The target was GTP 3',8-cyclase from Bacillota.

Target sequence: MQDQYGRTIDYLRISVTDFCNLRCHYCMPAEGVLPVHHDDKLTLEELYHITHLFVENGITKVRITGGEPLIRKGIEYFIASLGLLHKIKDLTMTTNALLLTLEKAQRLKAGGLTRVNISLDSLDQDSYRRITRGGDFAAALDGLRNALQVGFKVKINVVLLKDINDREIVDFVELTKKYPIDVRFIEVMPIGPTAHFSKKHYMSAREVLEKVALTPLETQEKSSPARLYTAENAIGRVGLIRPLSCRFCHECNRLRLTSDGQLKPCLLSDLSIDLKTPLRNGEDLQPYLDRTLSLKPEKHHVEEGNSTSLPMHRIGG

Starting binder sequence: MDDDFSLETLKKRLRYFVERNEDFKPEHLERFIELLESGVFSEEELRDGYRFYKRLYEEYERRR

All structures and binding effects described here were computed rather than measured and, however plausible, remain predictions.

The first mutant combined L29W with L56F and was predicted to be strongly deleterious. In the starting binder, which served as the initial template, L29 in helix 2 only grazed target L84, while L56 in helix 3 lay against target E45 and Y48. The mutant could not be placed reliably on the target. One or both aromatic rings may have been too bulky, but their effects could not be separated.

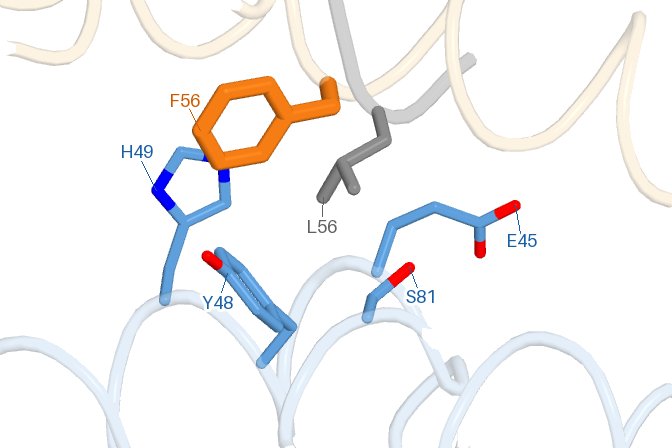
L56F is shown with target E45, Y48, H49 and S81 (old side chain gray, new side chain orange, target residues blue). In every panel, a dashed line is a polar contact in that particular model; the text follows the consensus of the predictions, so the two can differ.

L56V alone was computed to be unfavorable. No dependable binding mode emerged to compare with the packing of leucine against target E45 and Y48. Valine is shorter, branches at the β-carbon and is less suited to a helix, so poorer reach or a less stable helix 3 may have been responsible.

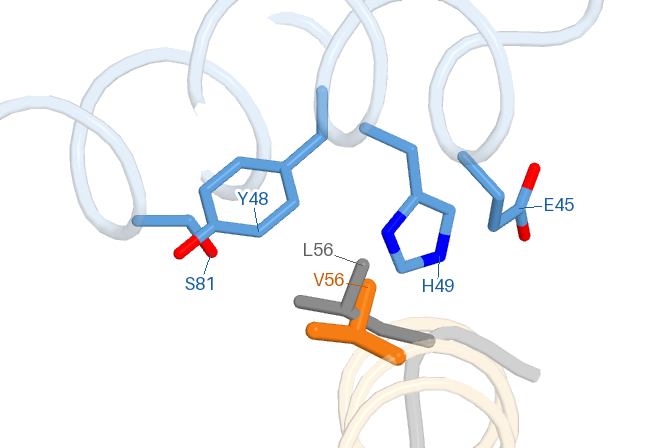
Binder L56V is shown beside target E45, Y48, H49 and S81.

The pair L35I and V40L was predicted to be neutral, and the template was unchanged. In helix 2, binder L35 had contacted target R107 and A110, whereas I35 touched only A110. In the following loop, L40 kept the backbone hydrogen bond from V40 to target R107 but moved its packing from R107 to target E103. These peripheral hydrophobic contacts seemed to tolerate some rearrangement.

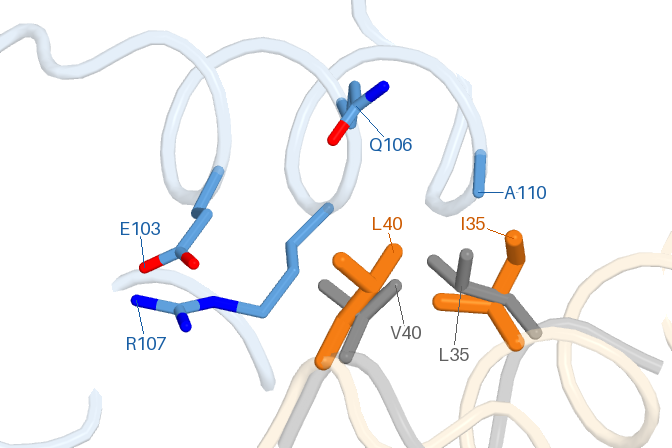
Binder V40L and L35I are shown near target E103, Q106, R107 and A110.

N21M was computed to be favorable and was carried forward. Binder N21, in the loop after helix 1, had made only marginal contact with target H52, whereas methionine reached target L84 and L85. Covering these leucines with a flexible, nonpolar side chain plausibly explained the gain. Neighboring binder residues also adjusted: K25 gained a hydrogen bond to the backbone of target I88, and D23 no longer lay near the like charge of target E56, although F24 lost contact with target L84.

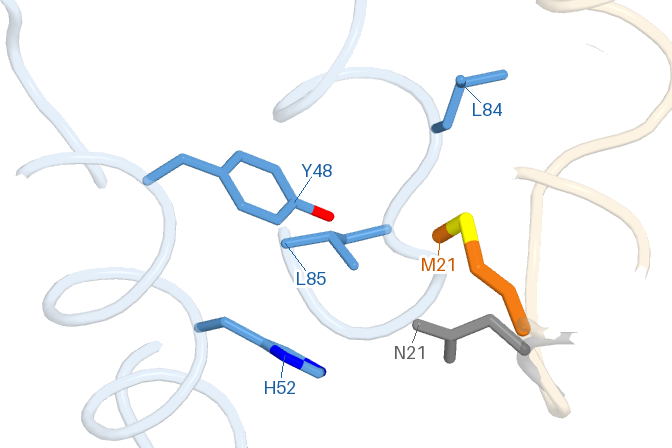
Binder N21M is shown with target Y48, H52, L84 and L85.

On this new template, D23E was predicted to be strongly deleterious. The loop aspartate had rested against target H86 and hydrogen-bonded to it, including backbone to backbone. With glutamate, no reliable complex was obtained. Because the charge was unchanged, the extra methylene may have been hard to accommodate in this version of the loop, although no contacts were available to confirm this.

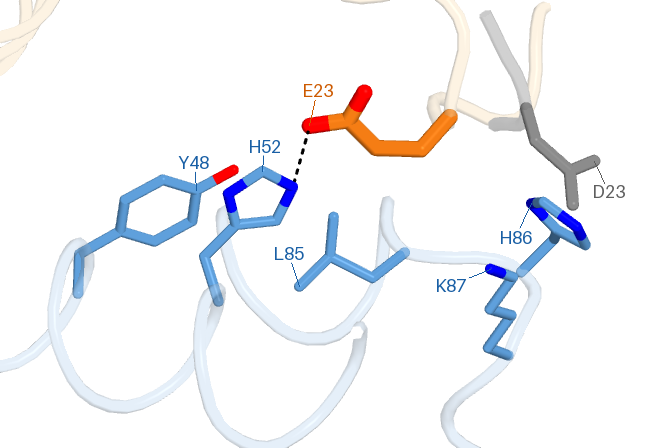
Binder D23E is shown among target Y48, H52, L85, H86 and K87.

For H28G, in helix 2, the computed effect was unfavorable. The histidine had hydrogen-bonded to the backbone of target G83, whereas glycine scarcely reached target L84. Binder M21 also lost its packing against target L84 and L85, although binder F24 and K25 picked up contact with L84. Both the missing hydrogen bond and the low helix propensity of glycine may have contributed.

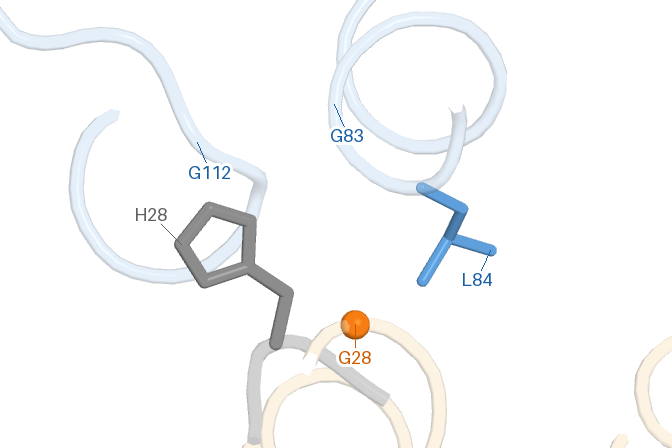
Binder H28G is shown next to target G83, L84 and G112.

The Y53H substitution was predicted to be deleterious. Binder Y53, in helix 3, had packed against target Y77 and hydrogen-bonded to target S81. Histidine touched both residues without forming that bond, and binder F17 and M21 lost their packing on the target. A smaller, more polar ring probably covered this largely nonpolar patch less well.

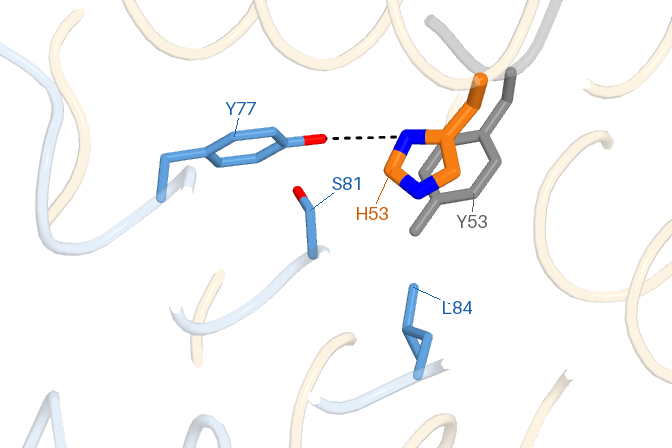
Y53H is shown with target Y77, S81 and L84, the old binder being overlaid on the new pose.

Together, R31M and L56K were computed to be highly unfavorable. In the template, R31 in helix 2 leaned on target A110, and L56 on target E45 and Y48; the mutant had no well-defined placement. Lysine might have been expected to pair with target E45, but placing a charge at a site of nonpolar packing could have cost more than it returned. The contribution of R31M was not isolated.

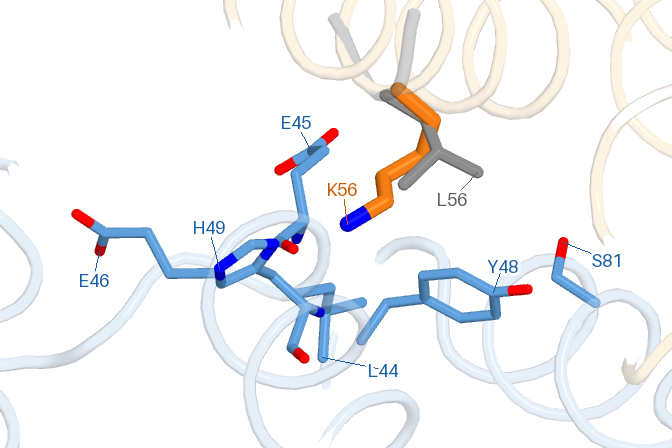
L56K is overlaid on the earlier design's pose, near target L44, E45, E46 and Y48.

H28Q was predicted to be beneficial, and this mutant became the template. Where histidine had bonded to the backbone of target G83, glutamine packed against target L84 and hydrogen-bonded to the backbones of target A110 and G111. Its flexible amide appeared well suited to these exposed main-chain groups, apparently outweighing the lost contact between binder F32 and target A110.

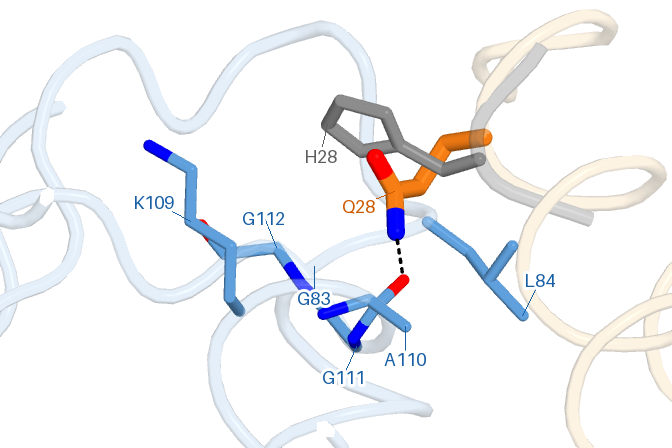
Binder H28Q is shown with target G83, L84, A110 and G111.

Repeated in the presence of binder Q28, D23E was computed to be neutral and was not retained. Aspartate and glutamate each packed against target H86 and hydrogen-bonded to it. The contrast with the earlier D23E mutant suggested that the effect depended on context, perhaps because Q28 now helped to hold this region in place.

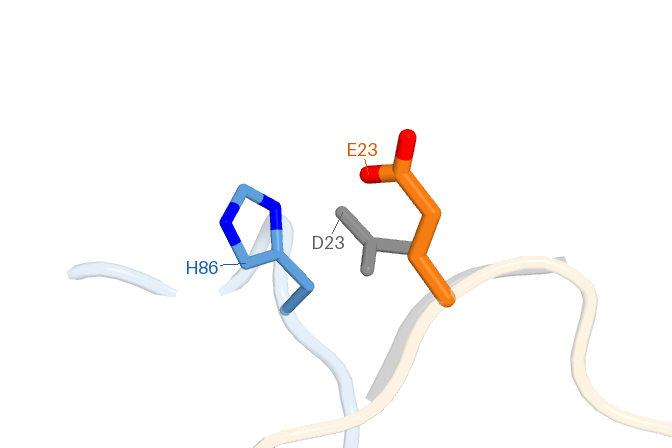
Binder D23E is shown alongside target H86.

The combination of K25G and Y53F was computed to be favorable, and both entered the template. G25 preserved the loop's main-chain hydrogen bond with target L84 but gave up the lysine's contacts with target L85, H86 and I88. F53 lost the hydrogen bond to target S81 and packed against target Y77, S81 and L84. The binder also shifted, bringing its D23 against target H52. The tyrosine hydroxyl thus seemed dispensable when a large nonpolar ring remained, although neither substitution could be credited alone.

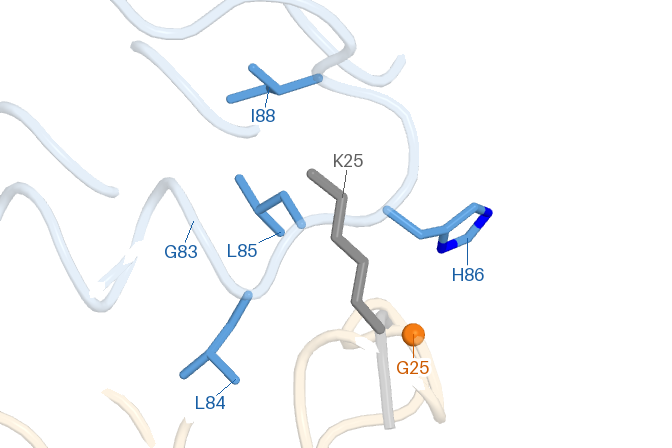
Binder K25G is shown near target G83, L84, L85, H86 and I88.

A mutant carrying G25K, Q28N and L56I was predicted to be deleterious. The restored lysine kept the main-chain bond with target L84 and regained contact with target H86. Binder Q28, which in the shifted template lay across target G83, L84 and H86, gave way to a shorter amide that only bonded to the G83 backbone. Binder R31 lost its own bond to that backbone, while I56 retained the leucine's partners. Reduced packing at binder position 28 was one plausible cause.

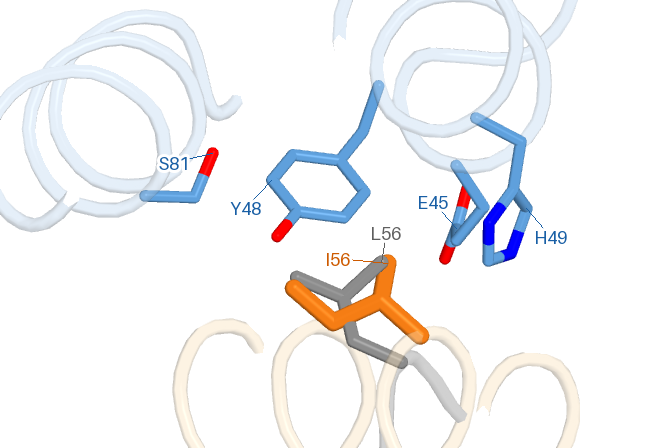
Binder L56I is shown with target E45, Y48, H49 and S81.

G25Y with F32M was computed to be highly unfavorable. Tyrosine touched target H86, but the main-chain hydrogen bond with target L84, which both glycine and lysine had supported, disappeared. In helix 2, M32 kept the phenylalanine's contact with target A80 but not with L84, and binder L29 also lost L84. These losses converged on one target leucine, suggesting that engaging it mattered, whichever substitution was chiefly responsible.

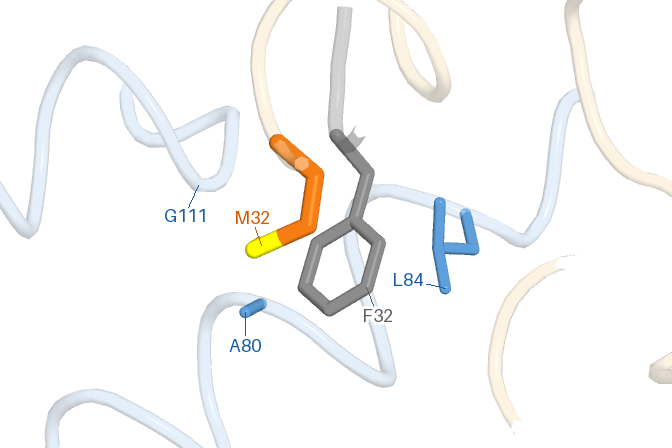
Binder F32M is shown beside target A80, L84 and G111.

For R31H with L56I, the prediction was strongly deleterious. Binder R31 had hydrogen-bonded to the backbones of target G83 and A110, whereas the shorter histidine made no persistent contact. I56 still packed against target E45 and Y48. The contacts therefore pointed to the loss of arginine, although a cost of β-branching at binder position 56 could not be excluded.

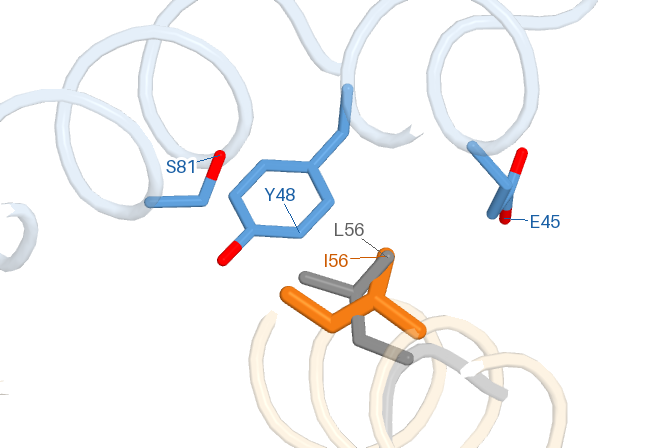
Binder L56I is shown next to target E45, Y48 and S81.

Introduced together, D23E, L35M and F52Y were predicted to be beneficial, and all were carried forward. In helix 3, Y52 preserved the phenylalanine's packing against target L44, E45, Y77, F78 and S81 and added a hydrogen bond to S81. Binder E23 hydrogen-bonded to target Y48 instead of H52 and, unlike D23, was not close to the acidic target E56. M35 touched target A110 as leucine had. The added bond and reduced repulsion were both plausible contributors, but neither was tested separately on this template.

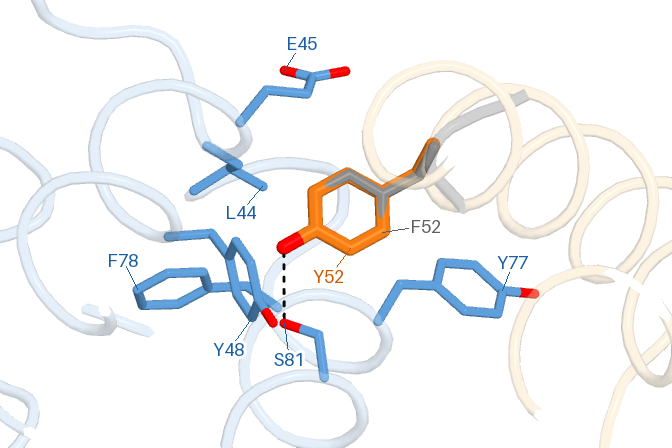
Binder F52Y is shown among target L44, E45, Y48, Y77, F78 and S81.

The set R31K, E45Q and L56F was computed to be highly unfavorable. Binder R31 had bonded to the backbones of target G83, A110 and G111, whereas lysine, despite its similar charge, held no stable contact. Binder Q45, in helix 3, kept a backbone hydrogen bond to target Y77 but could not reproduce the glutamate's salt bridge with target R107. F56 touched target S81 as well as target E45 and Y48. Lost polar interactions, crowding by the ring, or both could have explained the result.

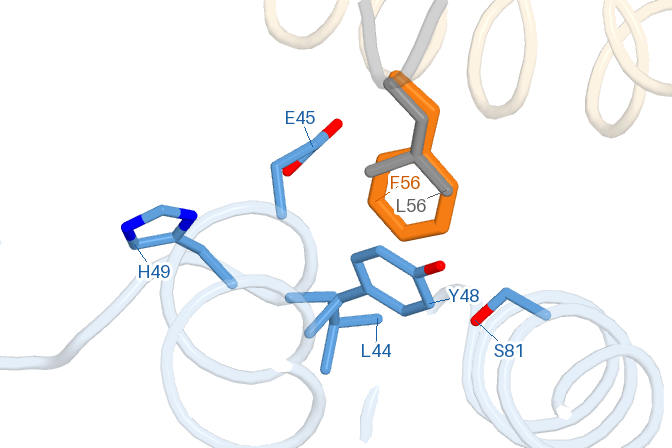
Binder L56F is shown with target L44, E45, Y48, H49 and S81.

F53R combined with E59V was predicted to be strongly deleterious. Arginine left the patch formed by target Y77, S81 and L84 and bonded instead to target Y48, which lost its contacts with binder E23 and F24. Farther along helix 3, V59 did not maintain the glutamate's contact with target H49. As with histidine, a polar side chain seemed poorly matched to binder position 53, although E59V may have shared responsibility.

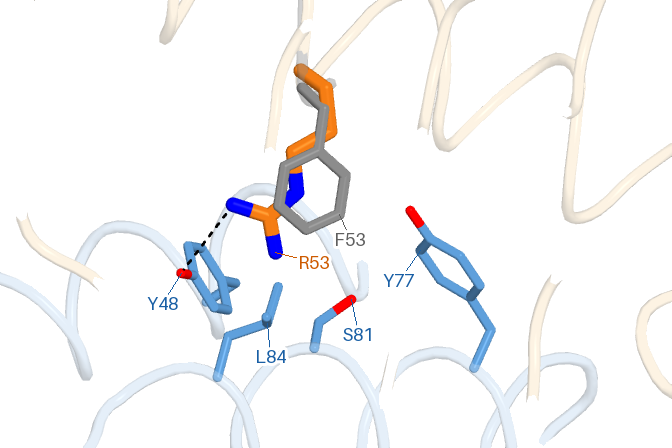
F53R is shown with target Y48, Y77, S81 and L84, the old binder being overlaid on the new pose.

The best design overall carried N21M, D23E, K25G, H28Q, L35M, F52Y and Y53F. It was computed to be far more favorable than the starting binder, and its interface was modelled with confidence.

Final binder sequence: MDDDFSLETLKKRLRYFVERMEEFGPEQLERFIEMLESGVFSEEELRDGYRYFKRLYEEYERRR

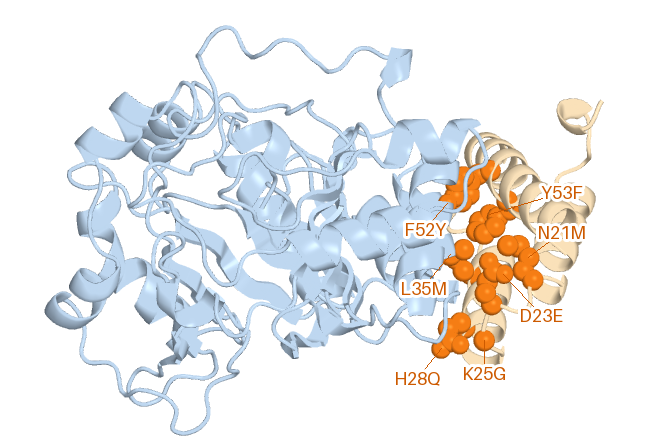
The final complex is shown with the target in pale blue, the binder in pale orange and side chains that differ from the start as orange spheres.

Taken together, the predictions favored nonpolar coverage of target Y77, S81 and L84, bordered by hydrogen bonds to the target backbone. In binder helix 3, this meant large aromatic rings at positions 52 and 53, with a hydroxyl at 52 able to reach target S81, and leucine at 56 against target E45 and Y48. Around target L84, it meant packing by binder F24, L29 and F32, glutamine at 28, and a residue at 25, such as glycine, that preserved the main-chain bond. The favored designs also kept binder R31 against the backbones of target G83, A110 and G111, and binder E45 paired with target R107. Methionine at binder position 21 helped when introduced, although it was not among the final contacts, and the value of glutamate at 23 depended on its surroundings.

The predictions disfavored glycine at binder position 28, histidine at 53 and valine at 56. Less directly, mutants with several substitutions argued against aromatic, charged or other β-branched residues at 56, arginine at 53, replacement of R31, and changes that uncovered target L84.